The target is a formylglycine-generating enzyme family protein from a Dehalococcoidia bacterium.

Target sequence: MDALPQPDMVGLEGGVLLMGCERGRPDEQPVHRVEIAPFRVAVAPVINAQFEPFLATGHEAPRFWDDERFNAADQPVVGVSWFDAVAYCEWLAAETGVPYRLPTESEREYASLGGLVDADWPWPGERWQGHPVADRIAAADRPHPPPPECANGYGLRCMAENVHEWCFDWYHPDAYGDPGAGEREPAERARKVSRGGSWRHSVKFTRLTARASLAPERRYNDFGFRLYADA

Starting nanobody binder, numbered sequentially along its chain: QVQLVESGGGSVQAGGSLRLSCAASGYDFGFYIMAWFRQAPGKGDERVAVIIPFSGATNYADSVKGRFTISQDNAKNTVYLQMNSLKPEDTALYYCASRDFFSYKRNYYNWGQGTQVTVSS

Here is the predicted structure of the unmutated complex.
């Protein structure tokens, strides 16, 4: 009897996050305090081998499932909408008893810092130029297997590259001044938050505090997700 | 406001079948995770089946796998539990519950009153 593939998880204690960046774009401001409860987070994005058993339930395959650039077993799954990601989390939680979910945006930012303070990238230091992650992205034409050597201080791989990662929150450009905004669907052009970078973008644009978004039904070749769980 | 009403319970001999229905009002099923729970005498609640919206994926408790089937009819806003090969240990109060697909929270918020199933040997 084969067990379902599940990711390696790290337990994070939480605490107070100073969320945002005063040097950043307007939607990263103001810097504000968020209380982060303990949670677990997968060390890497969900890969195709982990997603594949979900398709046996009859769920529609990811958009690029038949495309050889995107369908290797150890690549992050892409071509998944926000709905696909949440449905996978719910199914896997039901099958395993682990309370898998997508993160809040604040949990994602906390995890991405890896214990660094006031950092732009998940590695120590002040530069992205010449970093191995930046070199890998410059050469990339597809998502890559998550390499262990680029883990941040919490052991989390690919926090600023590889694939954009869906978060649970609705995107609001003024959310940091409006507690609870992420739980409220915008009246127009509703989009879900995404964080991290992708194989398609220079790391200079994917700082840890940078916010992005996409319409939840879209299934792009550089959008995937990472499993979180309640502690 | 969501309201859930179960029907279809009753008494049946072991080996028989029953089909439970859960009619919902006040919302569109396509945005809710729907589940059937049961409470047997002297035991806590057991989630016997769940169906995930958008996907249609299902999950079953080991005790009912292969015998029970959850399904939904979005046009009728109704969730069903087909129960085959019933055993005396399936005797319980059966009730449906829902929670919001768009919520981080995993607590089921809407509960029906339940329908009794009694299986005699």
């Amino acid at each position: 009897m084969d067990a379902l593939p599940q990711p390696d998880m790290v337990g994070l204690e939480g605490g107070v996050l100073l969320m945002g960046c005063e040097r950043g774009r307007p939607d990263e401001q103001p810097v504000h305090r968020v209380e982060i409860a303990p949670f677990r987070v997968a060390v890497a994005p969900v890969i195709n081998a982990q997603f594949e058993p979900f398709l046996a339930t009859g769920h529609e395959a990811p958009r690029f499932w038949d495309d050889e650039r995107f369908n290797a077993a150890d690549q992050p799954v892409v071509g998944v909408s926000w709905f696909d990601a949440v449905a996978y989390c719910e199914w896997l939680a039901a099958e395993t008893g682990v309370p898998y979910r997508l993160p809040t945006e604040s949990e994602r930012e906390y995890a991405s810092l890896g214990g660094l303070v006031d950092a732009d990238w998940p590695w120590p230091g002040e530069r992205w130029q010449g970093h191995p992650v930046a070199d890998r992205i410059a050469a990339a034409d597809r998502p890559h297997p998550p390499p262990p050597e680029c883990a941040n201080g919490y052991g989390l791989r690919c926090m600023a590259e590889n694939v954009h990662e869906w978060c649970f929150d609705w995107y609001h450009p003024d959310a940091y001044g409006d507690p609870g905004a992420g739980e409220r669907e915008p009246a127009e052009r509703a989009r879900k938050v995404s964080r991290g970078g992708s194989w398609r973008h220079s790391v200079k644009f994917t700082r840890l505090t940078a916010r992005a978004s996409l319409a939840p039904e879209r299934r792009y070749n550089d959008f995937g997700f990472r499993l979180y769980a309640d502690a | 406001q969501v309201q859930l009403v179960e029907s279809g319970g009753g008494s049946v001999q072991a080996g028989g079948s029953l089909r439970l229905s859960c009619a919902a009002s006040g919302y569109d099923f396509g945005f809710y995770i729907m589940a059937w729970f049961r409470q047997a005498p002297g035991k806590g609640d057991e989630r016997v089946a769940v169906i995930i919206p958008f996907s249609g994926a299902t999950n079953y408790a080991d005790s009912v796998k292969g015998r029970f089937t959850i399904s939904q009819d979005n046009a009728k806003n109704t969730v069903y539990l087909q129960m085959n090969s019933l055993k005396p240990e399936d005797t319980a109060l059966y009730y449906c519950a829902s929670r919001d697909f768009f919520s981080y929270k995993r607590n089921y918020y809407n509960w029906g009153q339940g329908t009794q199933v009694t299986v005699s040997s």

Every structure and binding outcome here is computed, not measured.

Problem: In the starting binder, Asn59 in CDR2 touches target Ala94 and hydrogen-bonds to Glu95, while Phe101 in CDR3 lies against target Trp82, Phe83, Val86 and Ala87. Does the p.Asn59Phe/p.Phe101Ile mutant hold the target more tightly?

Solution: Yes, by prediction, and it becomes the incumbent, the best design so far. Phe59 rests on target Thr57, Trp91 and Ala94, and Ile101 keeps target Phe83 and Val86. Binder Thr58 also gains a backbone-to-backbone hydrogen bond with target Thr57. Covering nonpolar surface with a ring at 59 plausibly helps, although neither replacement is tested alone.

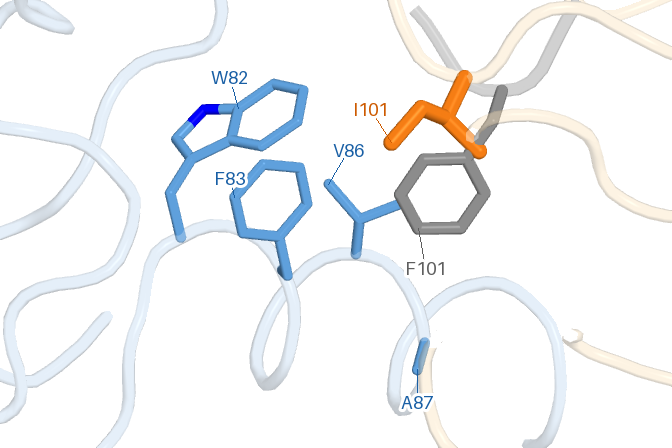
The p.Phe101Ile replacement, with the old side chain gray, the new one orange, and target Trp82, Phe83, Val86 and Ala87 blue. The close-ups each come from a single predicted structure, whose polar contacts are dashed; some don't hold up in repeat predictions, and the text doesn't count them.

Problem: Binder Phe59 touches target Thr57, Trp91 and Ala94, and Phe102 in CDR3 touches target Trp82, Phe83, Trp170 and Lys192. What does p.Phe59Leu/p.Phe102Leu do to binding?

Solution: It greatly impairs predicted binding, so the incumbent stays. Leu59 exchanges target Thr57 for Glu95, Leu102 keeps only target Trp82 and Trp170, and binder Thr58 loses its backbone bond. Leucine is hydrophobic too, so one or both sites probably need the breadth of a ring.

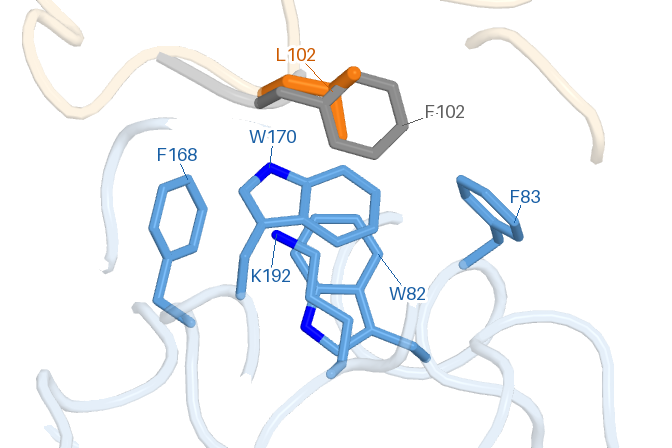
The p.Phe102Leu replacement beside target Trp82, Phe83, Trp170 and Lys192.

Problem: In the binder's CDR2, Ile52 touches target Ala87, and Phe54 touches target Phe83 and Ala87. True or false: would p.Ile52Arg/p.Phe54Lys boost affinity?

Solution: False; predicted affinity falls steeply, and the incumbent stands. The mutant cannot be placed reliably on the target, so its contacts are unknown. A likely cause is the cost of pulling charged groups out of water onto a nonpolar patch.

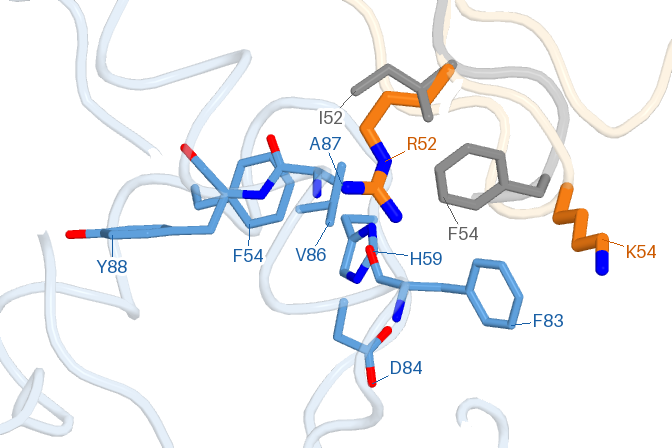
The p.Ile52Arg/p.Phe54Lys mutant laid onto the incumbent's pose, near target Phe83, Asp84 and Ala87.

Problem: Binder Phe59 sits on target Thr57, Trp91 and Ala94, and Arg106 in CDR3 leans on target Arg101. Is a colleague right to think that p.Phe59Asn/p.Arg106Leu binds more poorly than the incumbent?

Solution: Yes, far more poorly in the model, and it is dropped. Leu106 still meets target Arg101, while Asn59 returns to its starting contacts. The binder loses its Thr58 backbone bond and the salt bridge from framework Lys65 to target Glu95. This again suggests that the ring at 59 matters, though Leu106 may share the blame.

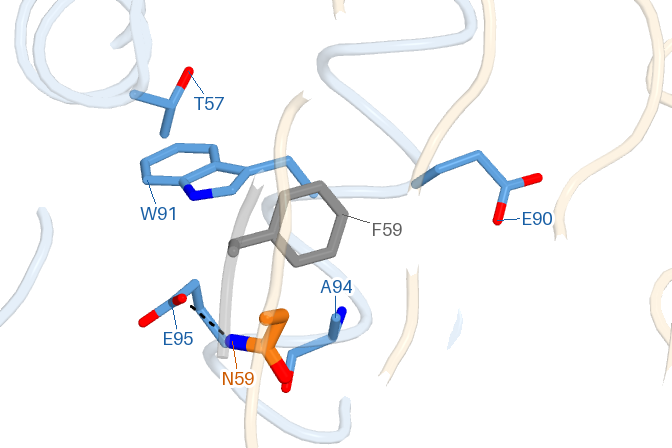
The p.Phe59Asn replacement beside target Thr57, Trp91, Ala94 and Glu95.

Problem: Binder Phe54 lies against target Phe83 and Ala87. Frankly, is p.Phe54Ile bad news for binding?

Solution: No, it is good news: predicted binding rises, and this mutant becomes the incumbent. Ile54 touches only target Phe83, binder Ile52 reaches target Glu90, and binder Ser55 stops packing against target His59. A compact hydrophobic side chain may let the loop settle better, but the contacts alone do not explain the gain.

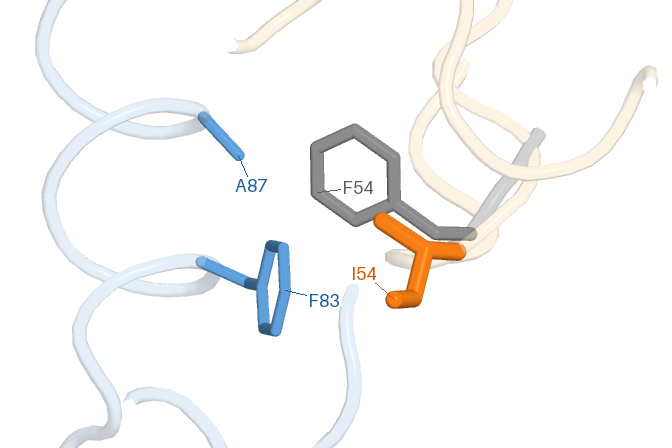
The p.Phe54Ile replacement beside target Phe83 and Ala87.

Problem: Gly30 and Tyr32, in the binder's CDR1, make no lasting contact with the target. Does p.Gly30Lys/p.Tyr32Leu compromise binding?

Solution: It does not; it strengthens computed binding, and both replacements are carried forward. Neither new residue engages the target steadily, and binder Tyr104 even loses a hydrogen bond to the backbone of target Gly182. The contacts offer no explanation, though an indirect effect on loop shape is possible.

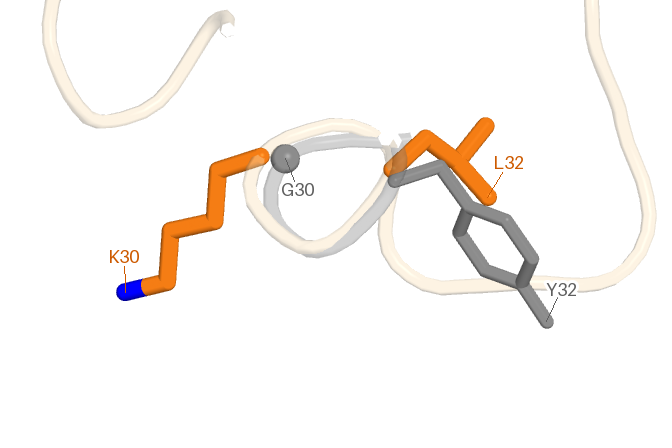
The p.Gly30Lys/p.Tyr32Leu replacements, with no target residue near enough to draw.

Problem: In CDR2, binder Ser55 hydrogen-bonds to target His59, and binder Phe59 now covers target Glu90, Trp91 and Ala94. Does p.Ser55Phe/p.Phe59Met grip the target more tightly?

Solution: Seemingly not; its modelled grip loosens greatly, and the incumbent remains. Phe55 meets target His59, Phe83 and Ala87, but Met59 only grazes target Glu90 and Ala94. The binder shifts and loses its Thr58 backbone bond. Bulk at 55 may displace the loop, methionine may anchor it less well, or both.

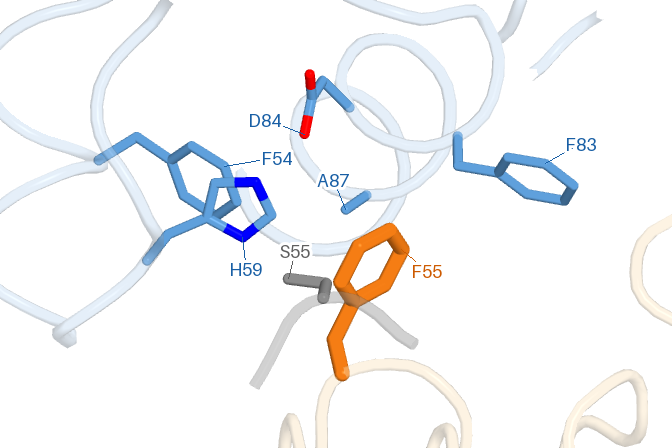
The p.Ser55Phe replacement beside target His59, Phe83 and Ala87.

Problem: Besides its backbone bond to target Thr57, Thr58 in the binder's CDR2 makes a further hydrogen bond to that residue's backbone. What does p.Thr58Ser do to binding?

Solution: It leaves predicted binding about unchanged, so threonine stays. Ser58 keeps only the backbone-to-backbone bond, suggesting that the further bond and threonine's methyl group add little.

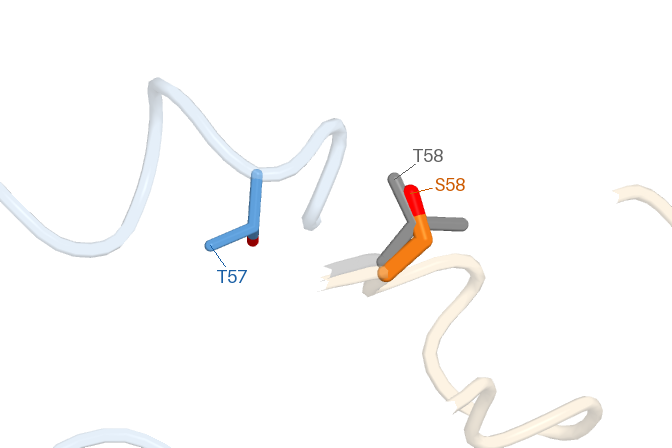
The p.Thr58Ser replacement beside target Thr57.

Problem: Ala57, in the binder's CDR2, nestles against the target's Phe54. True or false: would p.Ala57Glu raise affinity?

Solution: False; computed affinity drops sharply, and alanine is kept. Glu57 still touches target Phe54, and it contacts and hydrogen-bonds to target His59. However, binder Ser55 loses its bond to that histidine, binder Thr58 loses its backbone bond, and binder Phe59 leaves target Ala94. The long, charged side chain apparently makes its contacts at its neighbours' expense.

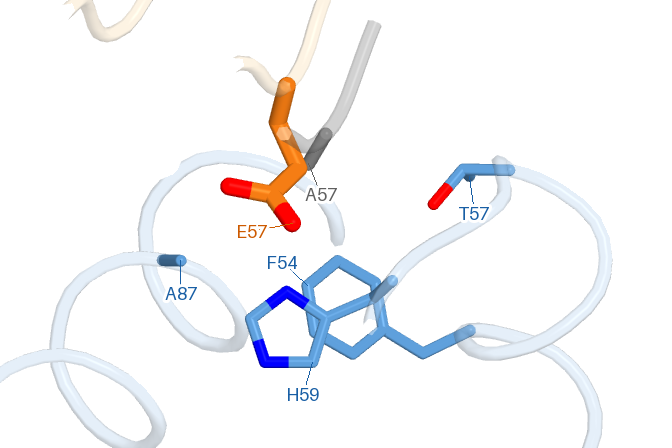
The p.Ala57Glu replacement beside target Phe54, Thr57, His59 and Ala87.

Problem: Binder Thr58 bonds to the backbone of target Thr57, and binder Ile101 rests on target Phe83 and Val86. A colleague expects p.Thr58Ile/p.Ile101Arg to bind more poorly than the incumbent. Do you agree?

Solution: The prediction sides with the colleague by a wide margin, and the incumbent holds. No dependable arrangement of the complex emerges. Arginine probably suits the nonpolar patch badly, but its effect cannot be separated from that of Ile58.

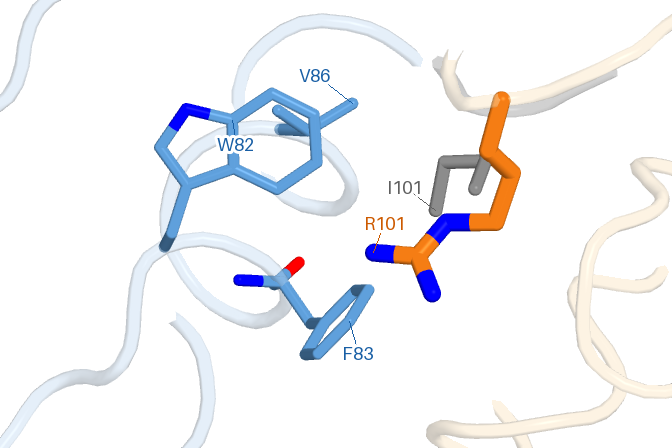
The p.Ile101Arg replacement laid onto the incumbent's pose, near target Trp82, Phe83 and Val86.

Problem: Binder Ser55 hydrogen-bonds to target His59, while Ser103 in CDR3 just brushes target Phe168. Is p.Ser55Asn/p.Ser103Gly bad news?

Solution: Yes, predicted binding suffers, and both serines stay. Asn55 touches target His59 but bonds to the backbone of target Phe83 instead, and Gly103 still skims target Phe168. Binder Ala57 leaves target Phe54, and binder Thr58 loses its backbone bond. As with phenylalanine, a larger residue at 55 may unsettle CDR2, although glycine could also loosen CDR3.

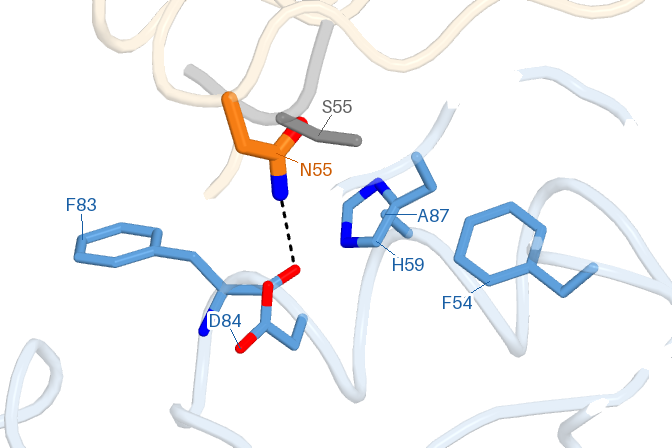
The p.Ser55Asn replacement beside target Phe54, His59 and Phe83.

Problem: Tyr104, in the binder's CDR3, lies against target Thr104, Phe168 and Glu183 and hydrogen-bonds to target Asp169. Does p.Tyr104Phe compromise binding?

Solution: No, modelled binding is intact at about the same level, and the incumbent is retained. Phe104 loses the hydrogen bond but keeps the packing, which extends to target Asp169 and Gly182. The ring seems to matter more than its hydroxyl.

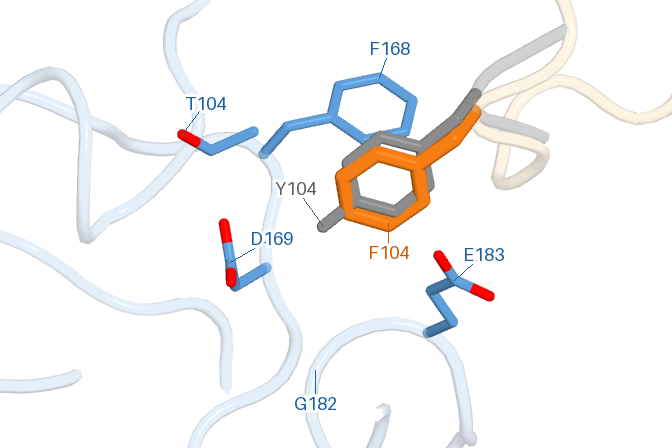
The p.Tyr104Phe replacement beside target Thr104, Phe168, Asp169, Gly182 and Glu183.

Problem: Binder Phe31 in CDR1 touches target Phe83, and binder Ile101 touches target Phe83 and Val86. Does p.Phe31Leu/p.Ile101Gly hold on more tightly?

Solution: Seemingly not; its predicted hold is far weaker, and it is set aside. Its position on the target is too uncertain to assign contacts. Both replacements remove nonpolar bulk around target Phe83, and glycine adds flexibility, either of which could explain the loss.

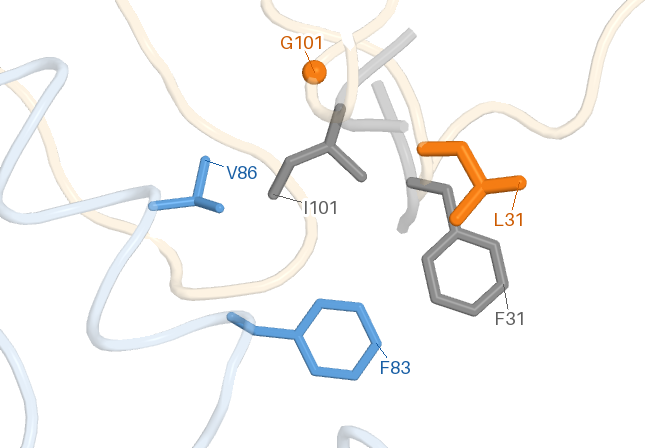
The p.Phe31Leu/p.Ile101Gly mutant laid onto the incumbent's pose, near target Phe83 and Val86.

Problem: The ring of binder Phe31 meets target Phe83. What does p.Phe31Tyr do to binding?

Solution: It leaves computed binding much the same, so phenylalanine stays. Tyr31 also rests on target Phe83, presumably because the ring is preserved and there is room for the hydroxyl.

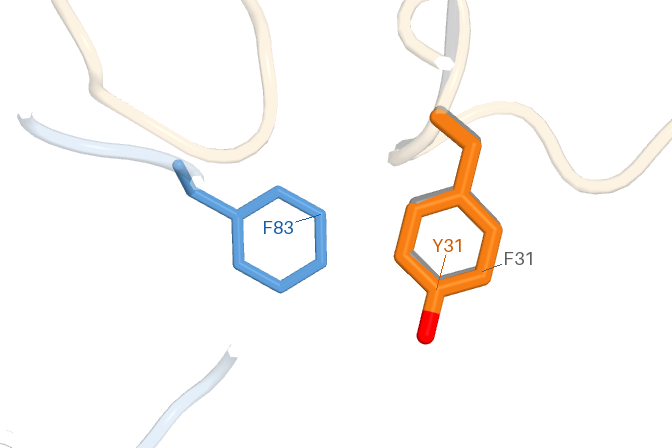
The p.Phe31Tyr replacement beside target Phe83.

The best design overall is p.Gly30Lys/p.Tyr32Leu/p.Phe54Ile/p.Asn59Phe/p.Phe101Ile. It is predicted to bind far better than the starting nanobody, with a confidently modelled interface.

Final sequence: QVQLVESGGGSVQAGGSLRLSCAASGYDFKFLIMAWFRQAPGKGDERVAVIIPISGATFYADSVKGRFTISQDNAKNTVYLQMNSLKPEDTALYYCASRDIFSYKRNYYNWGQGTQVTVSS

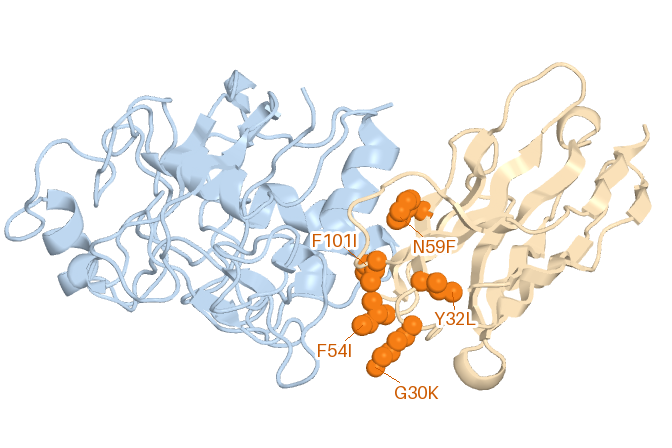
The whole final complex, with the target pale blue, the binder pale orange, and side chains that differ from the start as orange spheres.

What, then, does this target want? The predictions favor nonpolar cover for its helical surface from Trp82 to Ala94. Around target Phe83, the binder supplies an aromatic ring at 31, isoleucines at 54 and 101, and Phe102, which also reaches target Trp82 and Trp170. Further along, binder Ile52 meets target Ala87, and binder Phe59 covers target Trp91 and Ala94. Binder Ile33 touches target Glu90, and either tyrosine or phenylalanine at 104 serves against target Phe168.

Among polar contacts, the predictions favor the backbone bond from binder position 58 to target Thr57, which disappears in every losing mutant whose contacts can be read. Small binder residues nearby, Ser55 and Ala57, appear to preserve it. The final model also has salt bridges from binder Lys65 to target Glu95 and from binder Arg99 to target Glu90, though neither is tested directly.

The predictions disfavor glutamate at binder position 57. Less certainly, because these replacements come in pairs, they also disfavor positive charge at 52, 54 or 101, larger residues at 55, glycine at 101, and loss of the rings at 31, 59 or 102.